# Redesigning a nanobody against a muconolactone isomerase domain protein

The target is a muconolactone isomerase domain-containing protein from *Candidatus* Methanomassiliicoccus intestinalis. Its site is a mainly helical surface, where hydrophobic side chains lie among polar and charged ones.

Target sequence: MKFLALMKINNDGIGNNDEENRKILTEKIIPGLKILESWEADGKLEGGLFHGQRSAVLIVEAESLDELDGMMETLHLNGAFDADIIELQPISDALAKDEEVLKTLDSSDA

Starting nanobody (VHH): EVQLVESGGGVVQPGGSLRLSCVASRIDVRLKDIAWYRQTPGNQRDWLATIVRADITMYADSVKGRFTVSRDNAKNTVYLQMNSLRPEDTALYYCRDIFKSYWGQGTLVTVSS

This is the structural model for those sequences.
Amino acid sequence: MKFLALMKINNDGIGNNDEENRKILTEKIIPGLKILESWEADGKLEGGLFHGQRSAVLIVEAESLDELDGMMETLHLNGAFDADIIELQPISDALAKDEEVLKTLDSSDA
Amino acid sequence: EVQLVESGGGVVQPGGSLRLSCVASRIDVRLKDIAWYRQTPGNQRDWLATIVRADITMYADSVKGRFTVSRDNAKNTVYLQMNSLRPEDTALYYCRDIFKSYWGQGTLVTVSS
Repeated sequence: MKFLALMKINNDGIGNNDEENRKILTEKIIPGLKILESWEADGKLEGGLFHGQRSAVLIVEAESLDELDGMMETLHLNGAFDADIIELQPISDALAKDEEVLKTLDSSDA
Repeated sequence: EVQLVESGGGVVQPGGSLRLSCVASRIDVRLKDIAWYRQTPGNQRDWLATIVRADITMYADSVKGRFTVSRDNAKNTVYLQMNSLRPEDTALYYCRDIFKSYWGQGTLVTVSS
């Protein structure tokens, strides 16, 4: 299965002062980025972070939802980020489905 | 077929400590990303902690500061050290390779006076 993970910083990922920001960086952001770097090098995911903002787009190939959940839990950018997870289908499957829909519509015009 | 076997559960009083073991057979635990979970009856498994290759560790907020995950390469084992245990920590505990879809039998931890 292939998934899109869109990650965007939320209010809990933004500190109110330098001390809070340092803590967020050291406990969440930098360890999370090191994990992403390791998984990218191992071919577990692709993607990147946006320039100029705390957002990321990841494409993850996972055999199961348990695997995907384990990766997202481990990243645990700890309520610092909101993540939208969207399952992707192959383009060929989408094409085949719409070709069948077209056949159905053409038949009903008779 | 690869197995990870949980052990070290038992009965402990509140405020006590317990160390769980996750013993690997047929694989090198140094090369795996291992997570700990727990489950109470009628609920989904809750993620607790992960140790990633290069010994990077991450914790759920509910256990941070009380639980520590570590790796002993000589024994091919991952540990979960649980300190300051509370009755709410009573559960069946599991370890898992996060890139595999199988679960062991778990090890039971009961925290009661």

Residues are numbered sequentially along each chain, not by an antibody scheme. All structures and outcomes were computed, by predicting each complex and assessing its interface, and none was measured. Every substitution was made in the binder, on the running best.

## Round 1: M58L

Binder M58, in CDR2, packed against target I35, T74 and H76. M58L yielded a looser predicted binder, and the starting design was kept. The variant could not be placed reliably on the target. Branched leucine may have fitted this spot less readily than flexible methionine.

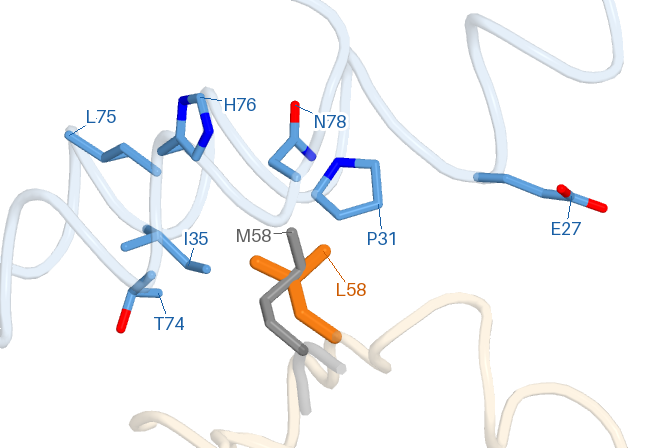
M58L near target I35, T74 and H76, with the old side chain gray, the new one orange and target residues blue. Throughout, dashed lines are the polar contacts of just the one model drawn; the text counts only contacts that most of the models share.

## Round 2: V52T+M58Q

In CDR2, V52 touched target I35, while M58 lay against target I35, T74 and H76. According to the structural model, V52T+M58Q increased binding, and the pair became part of the running best. Both new residues preserved the packing, and Q58 added a hydrogen bond to the backbone of target L75. Glutamine's unbranched chain and polar tip may have suited this partly polar patch, but neither substitution could be credited alone.

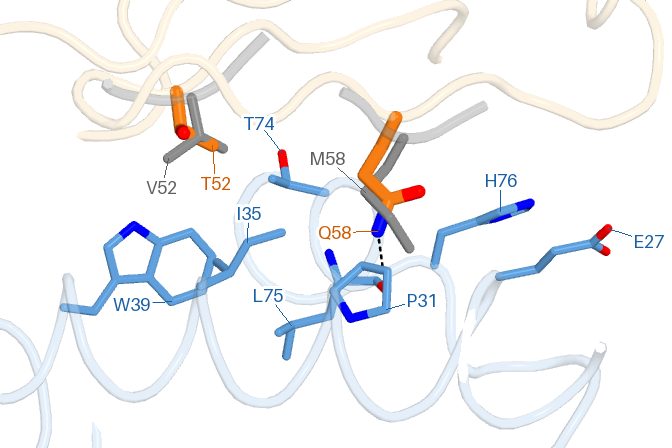
V52T+M58Q near target I35, T74, L75 and H76.

## Round 3: A54I

A54, in CDR2, only grazed target S38. The predicted effect of A54I was an improvement, and it was carried forward. I54 packed against target K34 and S38, probably covering helix surface that alanine could not reach. Meanwhile binder Q58 lost its hold on target I35, T74 and L75, so the new backbone hydrogen bond was apparently dispensable.

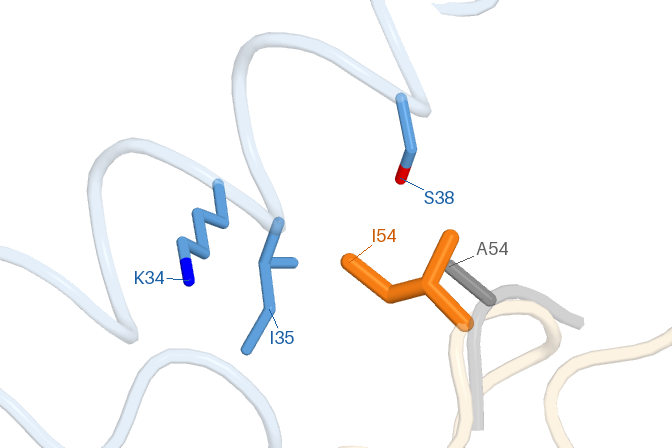
A54I near target K34, I35 and S38.

## Round 4: R53L

R53, in CDR2, rested on target D42 and formed a salt bridge with it. R53L yielded a far looser predicted binder and was dropped. No dependable pose emerged. Leucine offers neither charge nor hydrogen bonds, and presumably left the carboxylate without a partner.

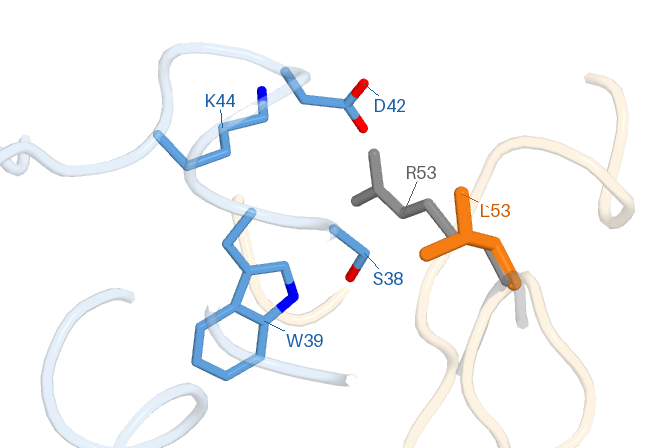
R53L, overlaid on the earlier design's pose, near target S38 and D42.

## Round 5: R53N

The same arginine, paired with target D42, was replaced by asparagine. In the model, R53N left binding about unchanged, and R53 stayed. N53 hydrogen-bonded to target S38 and D42, suggesting that neutral polar contacts could stand in for the salt bridge.

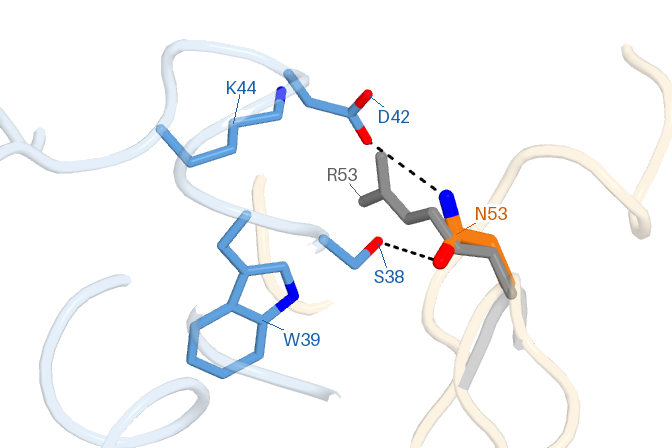
R53N near target S38 and D42.

## Round 6: T50Q

T50, in CDR2, both packed against target T74 and hydrogen-bonded to it. The computed effect of T50Q was a large reduction in binding, so T50 remained. The model found no trustworthy placement. Glutamine can form hydrogen bonds, but may have been too long for such a close contact.

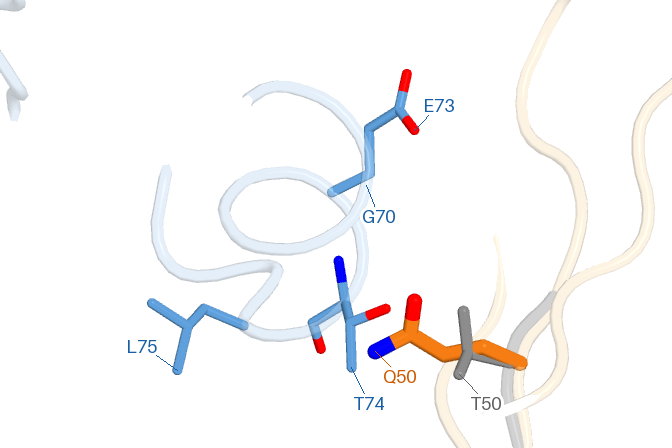
T50Q, overlaid on the earlier design's pose, near target E73 and T74.

## Round 7: T50E+F99Y

T50 engaged target T74, while F99, in CDR3, lay against target W39, K44 and M71. T50E+F99Y yielded a much looser predicted binder and was discarded. Its pose was uncertain. Glutamate may have been repelled by nearby target E73, but this round could not separate the two substitutions.

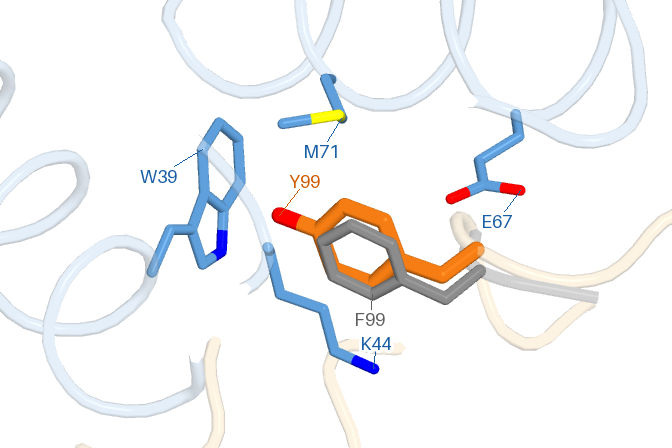
F99Y, overlaid on the earlier design's pose, near target W39, K44 and M71.

## Round 8: T50R

Arginine next replaced the threonine that hydrogen-bonded to target T74. According to the model, T50R decreased binding sharply, and it was not kept. Again no reliable pose was found. Long side chains had now fared badly here whatever their charge, which pointed to limited room.

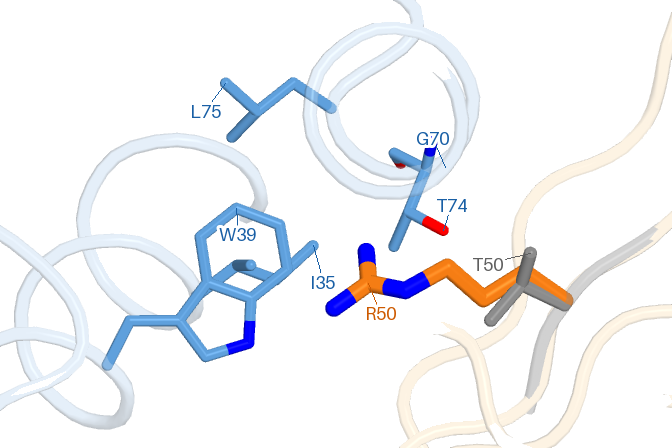
T50R, overlaid on the earlier design's pose, near target G70 and T74.

## Round 9: R53K

R53K exchanged the arginine that packed and paired with target D42 for another cation. Its predicted effect was an improvement, and it joined the running best. K53 retained the salt bridge without the packing. Its slimmer tip may have been easier to accommodate, although the contacts alone did not explain the gain.

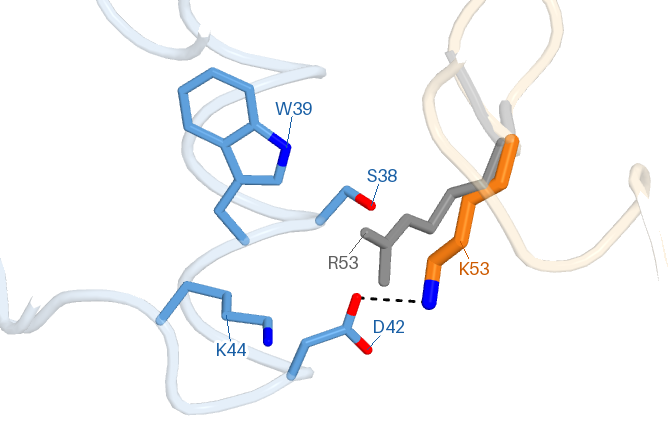
R53K near target S38, D42 and K44.

## Round 10: F99Y

F99 now packed against target W39, K44, E67 and M71. F99Y alone yielded a far looser predicted binder, so phenylalanine stayed. Y99 still touched target K44, E67 and M71, but a hydrogen bond replaced the packing on W39. That bond probably did not repay the lost nonpolar contact and the cost of stripping water from the hydroxyl.

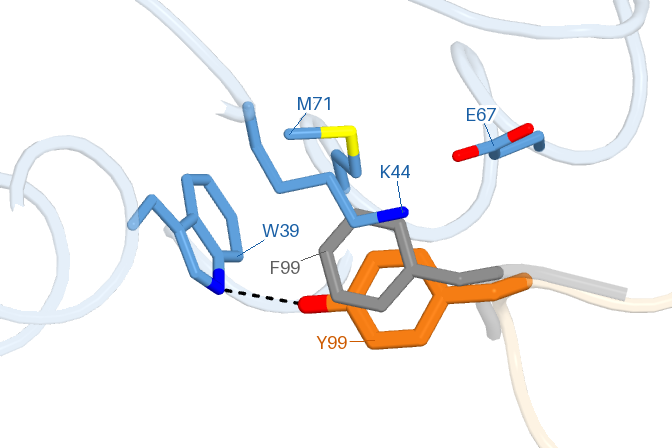
F99Y near target W39, K44, E67 and M71.

## Round 11: I54E+F99Y

I54 lay against target K34 and S38, and F99 against target W39, K44, E67 and M71. In the model, I54E+F99Y greatly decreased binding, and both were rejected. The complex had no well-supported pose. Any attraction between binder E54 and target K34 did not rescue it, and since F99Y was damaging alone, the effect of I54E remained unknown.

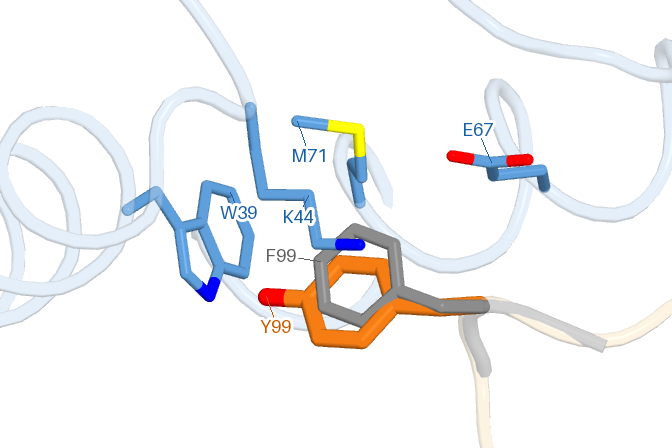
F99Y, overlaid on the earlier design's pose, near target W39, K44, E67 and M71.

## Round 12: I54A+I98V

I54 covered target K34 and S38, while I98, in CDR3, packed against target G70 and M71. The predicted effect of I54A+I98V was a large reduction, leaving the running best unchanged. A54 made no lasting contact, V98 kept the same partners, and Q58 regained its hydrogen bond to the target L75 backbone. Reversing round 3 probably explained part of the loss, though the smaller valine may have contributed.

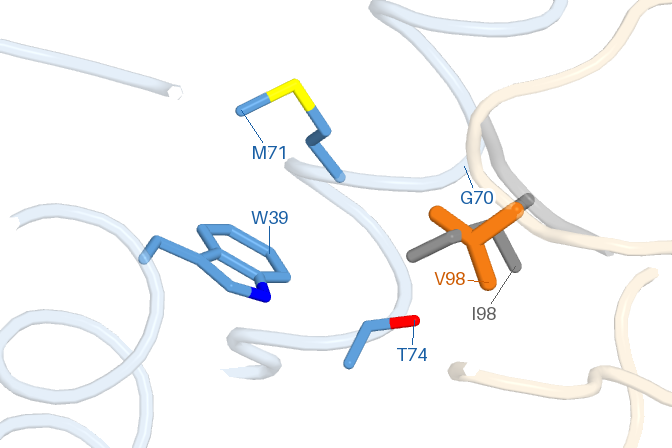
I98V near target G70 and M71.

## Round 13: Q58H

By this stage, Q58 packed only against target H76. Q58H yielded a predicted binder roughly equivalent to the running best and was not adopted. H58 kept that packing and hydrogen-bonded to the target T74 backbone. Elsewhere, binder I54 reached target I35, while framework D61 lost its hydrogen bond to target H76. The gains and the loss may have cancelled.

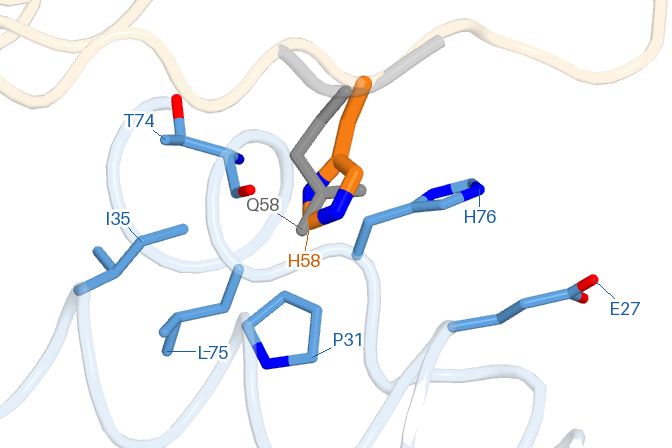
Q58H near target I35, T74 and H76.

## Round 14: D33R+K53T

D33, in CDR1, hydrogen-bonded to target W39, and K53 paired with target D42. According to the model, D33R+K53T decreased binding steeply, and neither was retained. The variant could not be positioned with confidence. Arginine cannot accept a hydrogen bond from tryptophan, and threonine cannot form a salt bridge, so either could have been responsible.

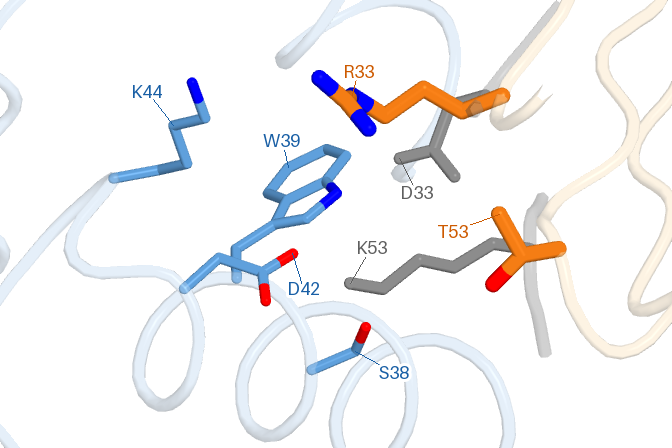
D33R+K53T, overlaid on the earlier design's pose, near target W39 and D42.

## Round 15: I56P

I56, in CDR2, spanned target P31, K34 and I35. The computed effect of I56P was a large reduction, so isoleucine remained. P56 touched only target I35, and new packing between binder I98 and target W39 did not compensate. Proline's compact ring probably covered too little of the helix, and may also have distorted the loop.

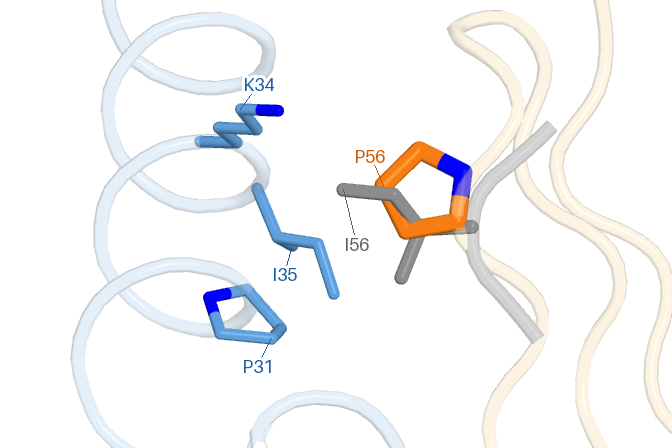
I56P near target P31, K34 and I35.

## Round 16: T50I

T50I put a nonpolar, similarly branched residue in place of the threonine hydrogen-bonded to target T74. It yielded a far looser predicted binder and was set aside. I50 packed on target T74 without the hydrogen bond, and binder I98 gained contact with target W39. The binder's framework also lost contacts: Y37 with target E73, and W47 and D61 with target H76. Threonine's small size and hydroxyl may together have kept this region seated.

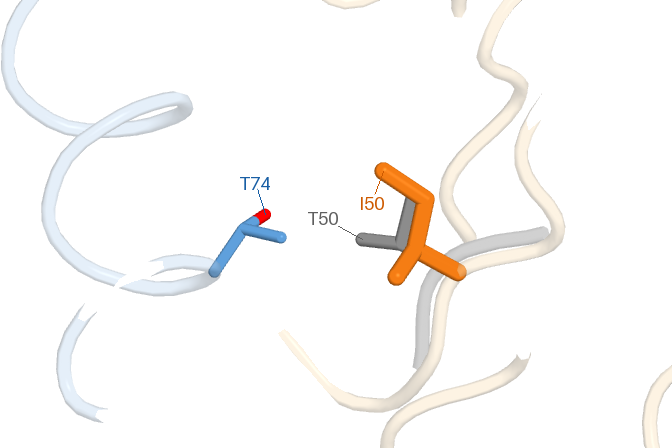
T50I beside target T74.

## Round 17: R96K+I98Y

In CDR3, R96 hydrogen-bonded to the backbone of target D66, and I98 packed against target G70 and M71. In the model, R96K+I98Y strongly decreased binding and was rejected. No credible pose was obtained. Lysine may have fallen short of the backbone, or tyrosine may have crowded the helix; the two were not tested separately.

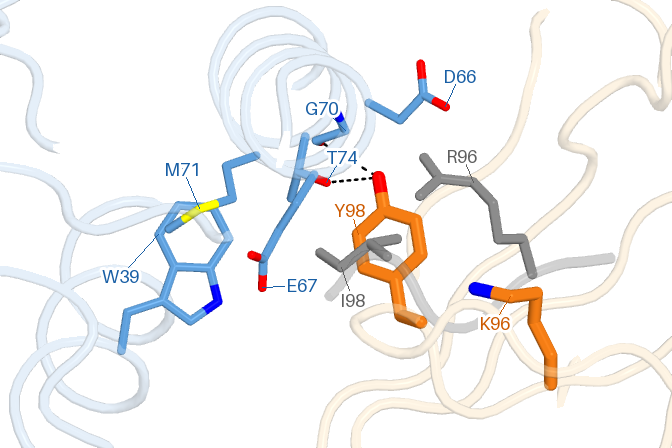
R96K+I98Y near target D66, G70 and M71.

## What the target wants from a binder

The best design came from round 9 and carried V52T+R53K+A54I+M58Q. It was predicted to bind far better than the starting nanobody, although its modelled interface was only moderately confident.

Final sequence: EVQLVESGGGVVQPGGSLRLSCVASRIDVRLKDIAWYRQTPGNQRDWLATITKIDITQYADSVKGRFTVSRDNAKNTVYLQMNSLRPEDTALYYCRDIFKSYWGQGTLVTVSS

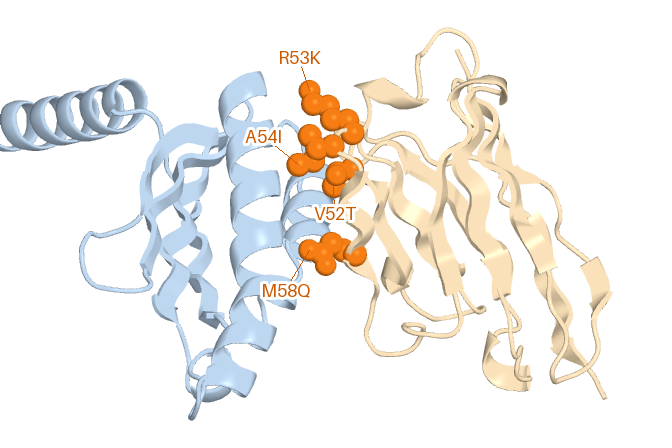
The final complex, with the target pale blue, the binder pale orange and side chains that differ from the start as orange spheres.

The predictions favored hydrophobic coverage of the target's helices: binder I54 and I56 over target P31, K34, I35 and S38, binder I98 over target G70 and M71, and binder F99 against target W39 and M71. Binder T52 also packed on target I35, although its benefit was never isolated.

They also favored well-matched polar partners. Target T74 was best served by a small hydroxyl-bearing threonine at binder position 50. Target D42 preferred lysine at 53, with arginine and asparagine behind it. Beside target H76, glutamine and histidine served about equally at 58. The final model also held hydrogen bonds from binder D33 to target W39, R96 to the target D66 backbone, and framework Y37 and D61 to target E73 and H76, though none of these binder residues was varied alone.

The predictions argued against longer or nonpolar residues at binder position 50, leucine at 53 or 58, proline at 56 and tyrosine at 99. An added hydrogen bond did not guarantee a better predicted binder, particularly when it displaced good packing.